# Substitutions in a nanobody modelled against a DUF7668 domain

The binder covered a surface of the target where a helix, bearing an exposed tryptophan and several acidic side chains, lay beside tyrosine-bearing strands near the C-terminus. The target was a DUF7668 domain-containing protein from Sphingomonadales, and the binder was a nanobody (VHH) of 118 residues. All complexes described here were modelled, and the binding outcomes drawn from them were predictions, not measurements.

Target sequence: MAEKDDAEHPIPLEWRPLLTNVAAAFVEGDFGLERGIEGVAPVDAETQEWIAESIDAYGETLAPLDPTVWERSCYSWDGANNHWRLLVDLTTVAEPVSDLVLHARLSDTDPPMLTIYAVYVP

Starting nanobody sequence: EVQLVESGGGLVQAGGSLRLSCAASGSTGPIILMRWYRQAPGKQRELVASIYSNDKTKYVDSVKGRFTISRDNAENTLYLQMNSLKPEDTAVYYCWDLRVGDDVYQYWGQGTQVTVSS

This is the structural model for those sequences.
């Protein structure tokens, strides 16, 4: 069960398939998640464009998430907005754990809904 | 609330140089992307240069080799060094940034006038 404190914690096993599916869609160039992923909100046109630009500027090709991304990826609780903030390291062909981070939020609902915020280098 | 304030604009002769600055105040979240735009009289606003969170830069063709976008994270300031200025560079220049806070937010500066005379 995910903690609702001020600390960062490893991404729970039960959330990892959803995040893996988002990364896989980005590998195929679907930055708007237009093909749809159950449990993930659509990505609006501006956010899609900024994500695509940030990945292009990074200059490496995304690859499906390597299992080692979970060693550093984390969540924290945002009690003011009643959601979980997620930071997930992305994988590139050259880097199992790249400097690119997926920033998303997950609703505290059943079932939960994932919303994609950004991709950037912290 | 973030506020962006440009400075460094002015009148310069063709071939001259100017350095624009954009100071951000009230910033609390990570920067995703920062840009300079410009708008000449009677024209639509156009992108000039971008700098990404990993410091990679991109430029519109008309300014490549003449303009350099940079930033100073400690001072929360974006710069545009403009060299070899031409009359067609005359415009109001705007800074823009994209930040993570409790959501993702865009912020615009008020603009600074650059006028290049022959």
């Amino acid at each position: 069960m995910a903690e609702k404190d001020d600390a960062e914690h490893p991404i729970p096993l039960e959330w990892r398939p959803l995040l893996t599916n988002v990364a896989a869609a980005f590998v195929e160039g679907d930055f708007g998640l237009e093909r749809g992923i159950e449990g993930v909100a659509p990505v609006d046109a501006e956010t899609q464009e900024w994500i695509a630009e940030s990945i292009d500027a990074y200059g490496e090709t995304l690859a499906p998430l390597d299992p080692t991304v979970w060693e550093r990826s984390c969540y924290s609780w945002d009690g003011a907005n009643n959601h979980w903030r997620l930071l997930v390291d992305l994988t590139t062909v050259a880097e199992p754990v790249s400097d690119l981070v997926l920033h998303a939020r997950l609703s505290d609902t059943d079932p939960p809904m994932l919303t994609i915020y950004a991709v950037y280098v912290p | 609330e973030v506020q962006l304030v440009e400075s460094g604009g002015g009148l310069v002769q063709a071939g001259g140089s100017l350095r624009l600055s954009c100071a951000a105040s009230g910033s609390t979240g990570p920067i995703i992307l920062m840009r300079w735009y410009r708008q000449a009289p009677g024209k639509q606003r156009e992108l000039v240069a971008s700098i990404y969170s990993n410091d990679k830069t991109k430029y519109v063709d008309s300014v490549k080799g003449r303009f350099t976008i940079s930033r100073d994270n400690a001072e929360n300031t974006l710069y545009l060094q403009m060299n070899s200025l031409k009359p067609e560079d005359t415009a109001v220049y705007y800074c823009w940034d994209l930040r993570v806070g409790d959501d993702v937010y865009q912020y615009w500066g008020q603009g600074t006038q650059v006028t290049v005379s022959s």

Residues were numbered sequentially along each chain, without an antibody numbering scheme. In the starting model, CDR1 reached the target's Ala118, Tyr120 and Glu53, and CDR2 lay across the helix from Glu53 to Ala57 and against Val121. CDR3 gathered around the target's Trp50 and extended to Glu46, His103, Tyr117 and Tyr120. Each mutant was made from, and compared with, the working design, meaning the best sequence up to that point.

## 1. Tyr52 to Val, Lys56 to Tyr and Leu98 to Ile

The mutant combining Tyr52 to Val, Lys56 to Tyr and Leu98 to Ile was predicted to bind worse. In CDR2, Tyr52 had rested against the target's Glu53, Ser54 and Ala57, whereas the shorter valine reached only Ala57. Tyr56 kept the lysine's contact with Ala57 and added the target's Asp56, and Ile98 in CDR3 met Trp50 as leucine had.

Elsewhere, the binder's Ser53 lost its hold on the target's Val121, and Ile32 left Ala118. New contacts, including a salt bridge from the binder's Arg35 to the target's Glu49, apparently did not compensate. No single substitution could be held responsible, and the starting sequence remained the working design.

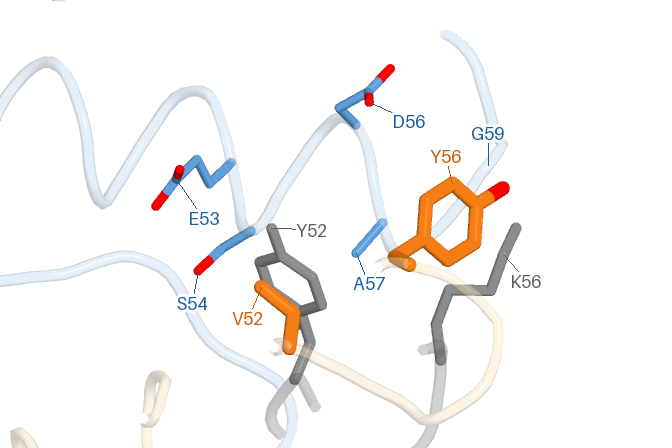
Binder Tyr52 to Val and Lys56 to Tyr near target Glu53, Ser54, Asp56 and Ala57, with old side chains in gray, new ones in orange and target residues in blue. Dashes in these pictures mark polar contacts in a single prediction; the text counts only contacts that most of the models share.

## 2. Ile31 to Met, Tyr52 to Ile and Asn54 to Arg

Changing Ile31 to Met, Tyr52 to Ile and Asn54 to Arg together was disfavored by the calculation. Position 31 in CDR1 only grazed the target with either residue. Ile52 gave up the target's Glu53, kept Ser54 and Ala57, and added Tyr58 and Val121, while the binder's Leu33 moved against Glu53. Asn54 in CDR2 had hydrogen-bonded to the backbone of the target's Ala57 and leaned on Val121, but arginine made no lasting contact. The long side chain may have fitted poorly, although its effect was not isolated. The mutant was set aside.

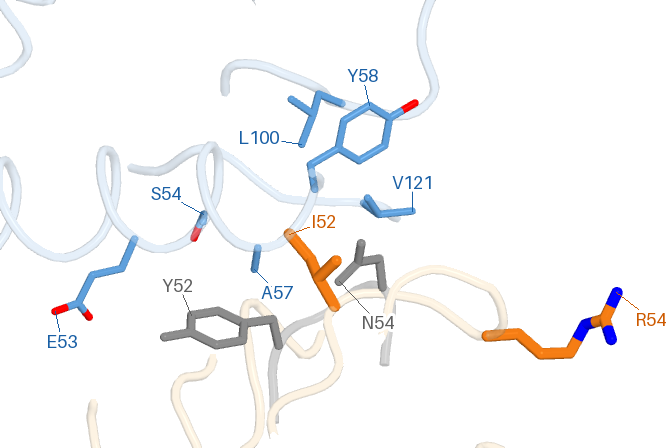
Binder Tyr52 to Ile and Asn54 to Arg, with target Glu53, Ser54, Ala57, Tyr58 and Val121.

## 3. Ser53 to Gly

Replacing the binder's Ser53 with Gly left predicted binding about the same. This CDR2 serine had sat against the target's Val121 and hydrogen-bonded to its backbone, whereas glycine only brushed that residue. The serine's contacts therefore seemed to contribute little net benefit. With no gain from the change, Ser53 stayed.

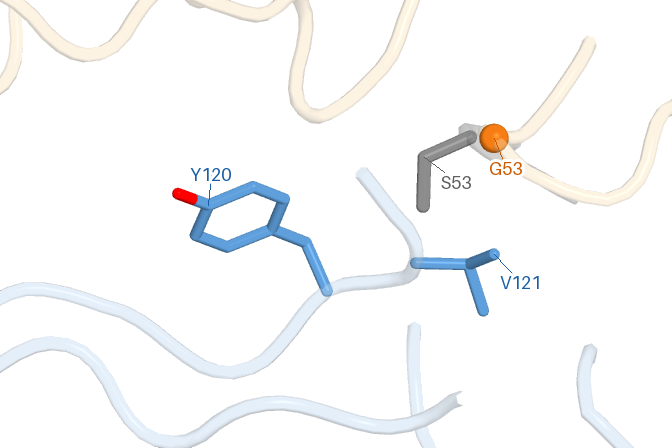
Binder Ser53 to Gly beside target Tyr120 and Val121.

## 4. Tyr52 to Phe, Ser53 to Asn and Trp96 to Ser

The calculation disfavored the mutant carrying Tyr52 to Phe, Ser53 to Asn and Trp96 to Ser. Phe52 preserved the tyrosine's contacts, and Asn53 kept the hydrogen bond to the target's Val121 backbone, although positions 53 and 54 no longer nestled against that valine. In CDR3, Trp96 had lain against the target's Trp50, which serine failed to engage. The binder's Gln106 also lost both Trp50 and Glu46. Removing a large aromatic side chain plausibly loosened this cluster, but the CDR2 changes could have contributed. None of the substitutions was kept.

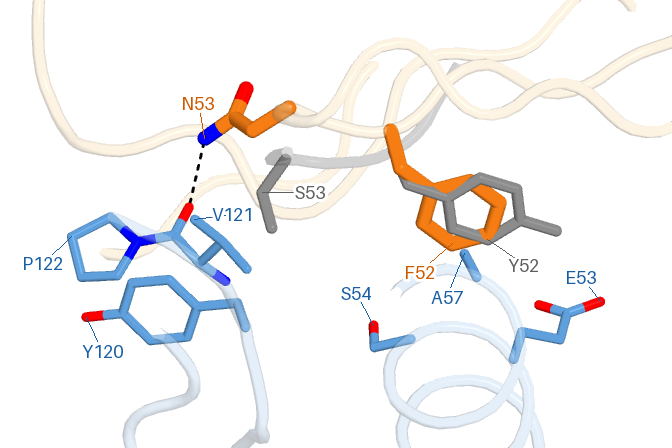
Binder Tyr52 to Phe and Ser53 to Asn, with target Glu53, Ser54, Ala57, Tyr120 and Val121.

## 5. Tyr52 to Phe

On its own, Tyr52 to Phe was neither favored nor disfavored by the calculation. The ring still covered the target's Glu53, Ser54 and Ala57, though the binder's Ser53 sat less closely against Val121. The tyrosine hydroxyl thus appeared dispensable in this design, which pointed to Asn53, Ser96 or the combination as the source of the preceding loss. Tyr52 was retained.

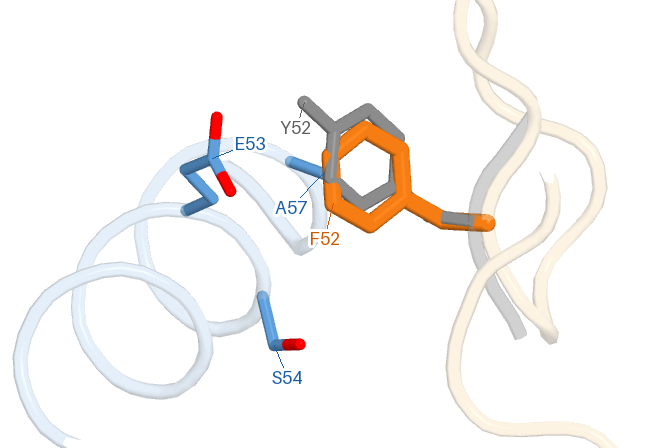
Binder Tyr52 to Phe against target Glu53, Ser54 and Ala57.

## 6. Ser53 to Glu

With Ser53 changed to Glu, the nanobody was predicted to bind far worse. Serine had fitted against the target's Val121, but the mutant could not be placed reliably on the target, so its contacts could not be read. A carboxylate cannot ordinarily donate a hydrogen bond and is costly to bury against a nonpolar residue, and glutamate's length may also have caused crowding. The substitution was discarded.

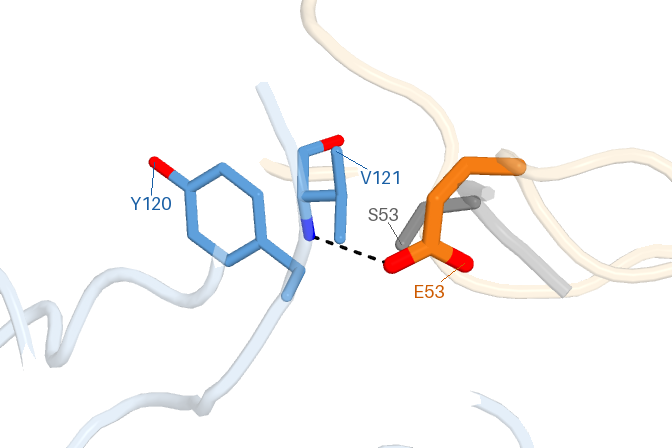
Binder Ser53 to Glu near target Tyr120 and Val121.

## 7. Gln106 to Ser

The Gln106 to Ser mutant was predicted to bind worse. This CDR3 glutamine had hydrogen-bonded to the target's Glu46 while lying against Trp50, and serine maintained neither interaction. Although also polar, serine was probably too short to reach the helix. Gln106 stayed in the working design.

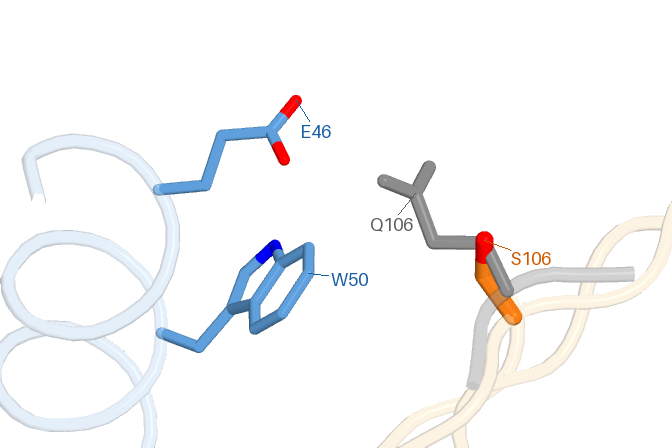
Binder Gln106 to Ser, with target Glu46 and Trp50.

## 8. Asp103 to Gly

The substitution of Asp103 to Gly in CDR3 was favored by the calculation. Both residues made only glancing contact with the target's Tyr117, so the contacts did not explain the gain. Glycine may have eased the turn of the loop, or removing a negative charge may have suited an acidic target. This mutant became the working design.

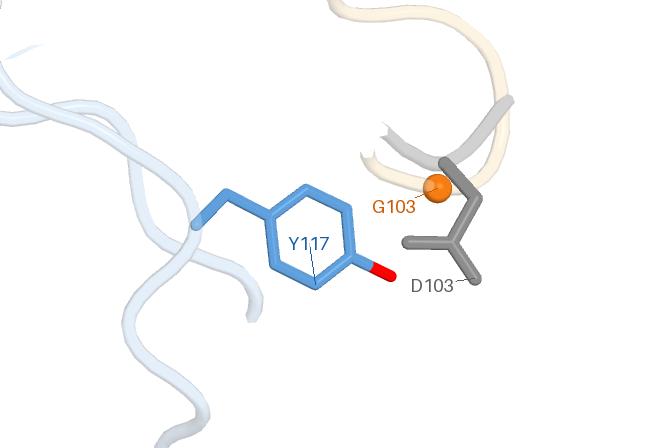
Binder Asp103 to Gly beside target Tyr117.

## 9. Asn54 to Thr

Exchanging Asn54 for Thr gave a mutant predicted to bind far worse. Threonine kept the contact with the target's Val121 and added Tyr58, but lacked the asparagine's hydrogen bond to the Ala57 backbone. Its side chain branches close to the main chain and may have been awkward in this CDR2 turn. It was not carried forward.

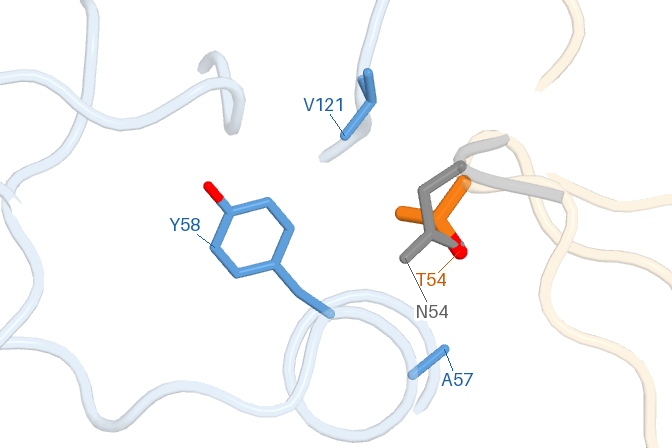
Binder Asn54 to Thr among target Ala57, Tyr58 and Val121.

## 10. Ser53 to Asp

Ser53 to Asp was strongly disfavored by the calculation. As with glutamate, the serine's fit against the target's Val121 gave way to a model with no dependable binding arrangement. Aspartate is shorter than glutamate and close in size to asparagine, which had kept the backbone hydrogen bond in mutant 4. Negative charge was therefore a likelier cause than length alone, and serine was again retained.

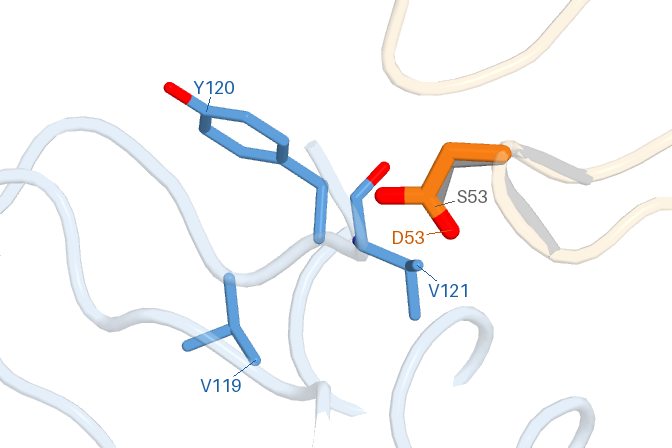
Binder Ser53 to Asp, laid onto the earlier design's pose, with target Val119, Tyr120 and Val121.

## 11. Asn54 to Phe

The mutant with Asn54 changed to Phe was predicted to bind far worse. The ring touched the target's Ala57, Tyr58 and Val121 but could not supply the backbone hydrogen bond. Although the binder's Lys58 gained Ala57, Pro30 came away from the target's Tyr120, Ile32 from Ala118 and Ser53 from close contact with Val121. The bulky ring seemed to gain local contact by displacing its neighbours from the target's C-terminal strand. The working design was unchanged.

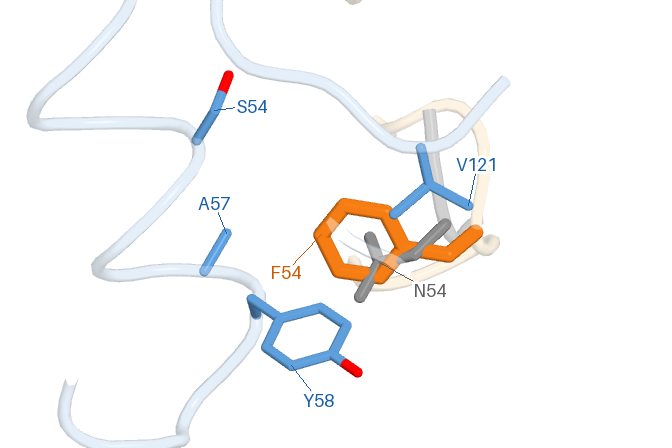
Binder Asn54 to Phe, with target Ser54, Ala57, Tyr58 and Val121.

## 12. Gly101 to Ser

Changing Gly101 to Ser in CDR3 gave a mutant predicted to bind better. Either residue hydrogen-bonded through its backbone to the target's Arg105, so the differences lay elsewhere. The binder's Val100 gained the target's Tyr117 and Ser53 gained Tyr120, while Gln106 lost its hydrogen bond to Glu46. Serine allows fewer backbone conformations than glycine and may have settled the loop against the strands. Ser101 joined Gly103 in the working design.

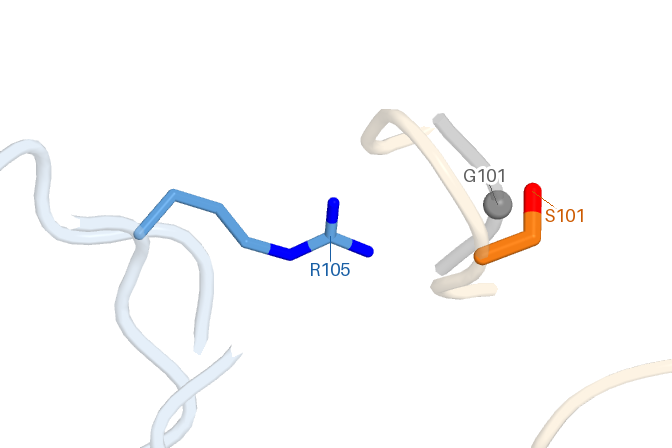
Binder Gly101 to Ser beside target Arg105.

## 13. Leu33 to Met, Met34 to Ser and Leu98 to Val

The calculation favored the combination of Leu33 to Met, Met34 to Ser and Leu98 to Val. In CDR1, Leu33 had only skimmed the target's Trp50 and Glu53, whereas Met33 lay against both. Position 34 had no persistent target contact before or after, and Val98 preserved the leucine's contact with Trp50. The binder's Gln106 recovered its hydrogen bond to Glu46, while Val100 lost Tyr120.

Methionine's flexible, unbranched chain suits the face of an aromatic ring and offered a plausible explanation, but no substitution was tested separately. All three entered the working design.

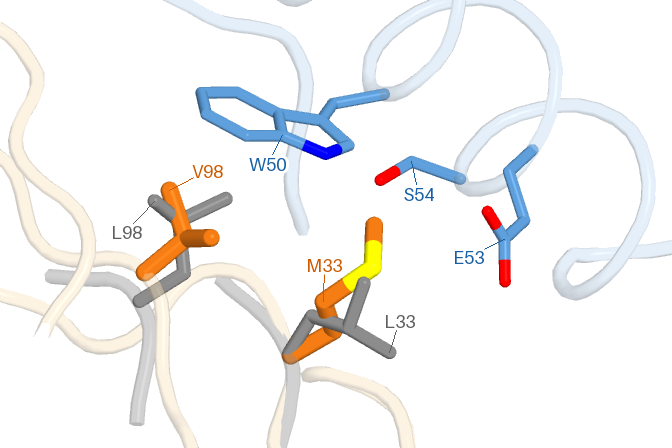
Binder Leu33 to Met and Leu98 to Val, with target Trp50, Glu53 and Ser54.

## 14. Asn54 to Ser

Predicted binding was essentially unchanged by Asn54 to Ser. Serine lost the hydrogen bond to the target's Ala57 backbone and only lightly touched Ala57, Tyr58 and Val121, but the binder's Lys56 took over that bond. The asparagine's own bond was thus replaceable, at least in this design. Together with the threonine and phenylalanine mutants, this suggested that position 54 needed a small polar residue without a branch next to the backbone. Asn54 was kept.

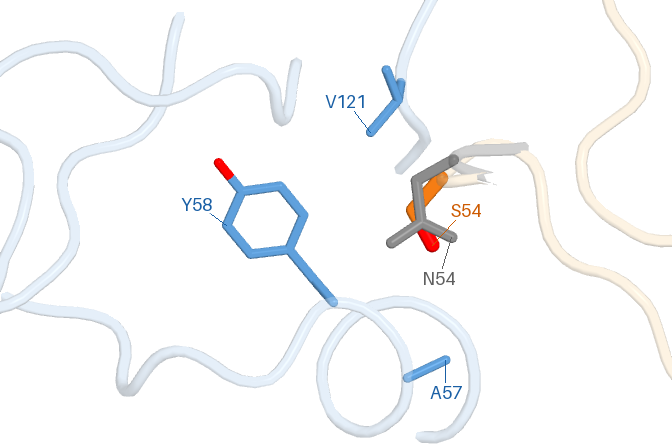
Binder Asn54 to Ser near target Ala57, Tyr58 and Val121.

## 15. Arg35 to His

The Arg35 to His mutant was predicted to bind about as well as the working design. The salt bridge from this CDR1 arginine to the target's Glu53 became a hydrogen bond from histidine. A polar partner for the glutamate apparently sufficed, without a full positive charge. Arg35 remained.

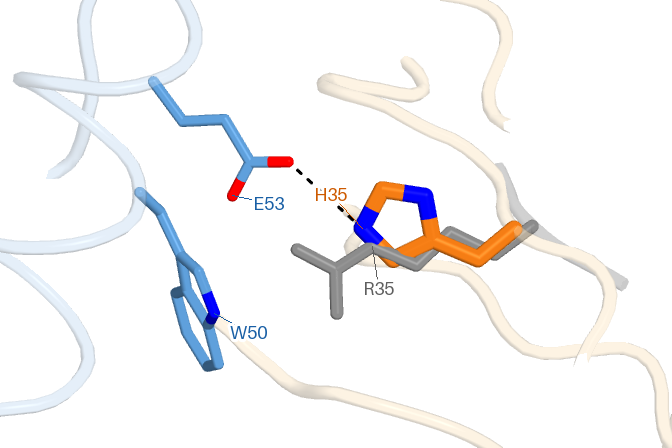
Binder Arg35 to His, with target Trp50 and Glu53.

## 16. Tyr52 to Asn

Replacing Tyr52 with Asn was strongly disfavored by the calculation. In the working design, the tyrosine now hydrogen-bonded to the target's Glu53 as well as covering Glu53 and Ala57. Asparagine retained only Ala57, and renewed contact between the binder's Val100 and the target's Tyr120 did not offset the loss. Since phenylalanine had been tolerated earlier, the missing ring probably mattered more than the hydroxyl. The mutant was not adopted.

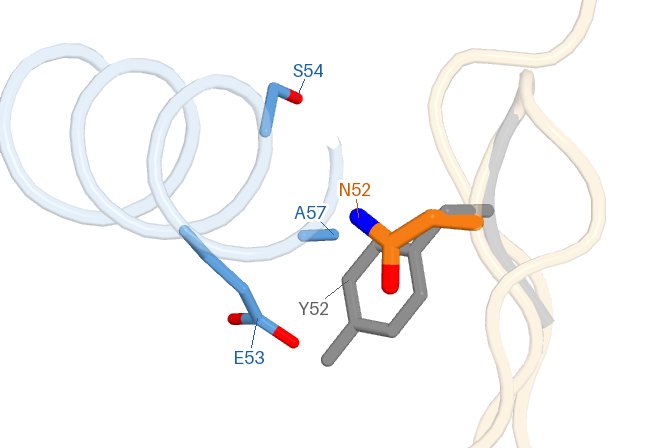
Binder Tyr52 to Asn against target Glu53, Ser54 and Ala57.

## The final design and what the target favored

The best design overall was mutant 13, which carried Leu33 to Met, Met34 to Ser, Leu98 to Val, Gly101 to Ser and Asp103 to Gly. It was predicted to bind far better than the starting nanobody, and its interface was modelled with confidence.

Final nanobody sequence: EVQLVESGGGLVQAGGSLRLSCAASGSTGPIIMSRWYRQAPGKQRELVASIYSNDKTKYVDSVKGRFTISRDNAENTLYLQMNSLKPEDTAVYYCWDVRVSDGVYQYWGQGTQVTVSS

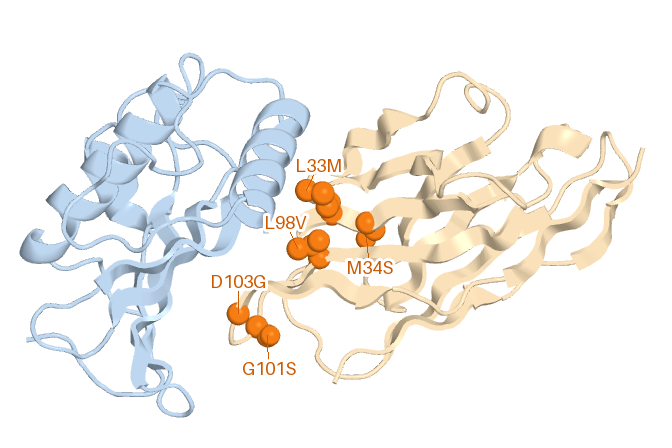
The whole final complex, with the target in pale blue, the binder in pale orange and side chains that differ from the start as orange spheres.

The predictions favored a largely nonpolar cluster around the target's Trp50, formed by the binder's Met33, Trp96, Val98 and Val104, with Gln106 long enough to reach both Trp50 and Glu46. Along the helix, they favored an aromatic ring at binder position 52 and a polar partner for the target's Glu53, either arginine or histidine, at position 35. The binder's Lys58 formed a salt bridge with the target's Asp56, although it was never varied.

On the strands, the binder's Pro30 and Ile32 covered the target's Tyr120, and Val100 covered His103 and Tyr117; these positions were also untested. Nearby in CDR3, the calculation preferred serine at 101 and glycine at 103, possibly for reasons of loop shape. Beside the target's Val121, it favored small, uncharged residues: serine or glycine at binder position 53, and asparagine or serine at 54. The changes to avoid, according to the predictions, were an acidic residue at 53, threonine or a bulky side chain at 54, loss of the ring at 52, and shortening Gln106 to serine.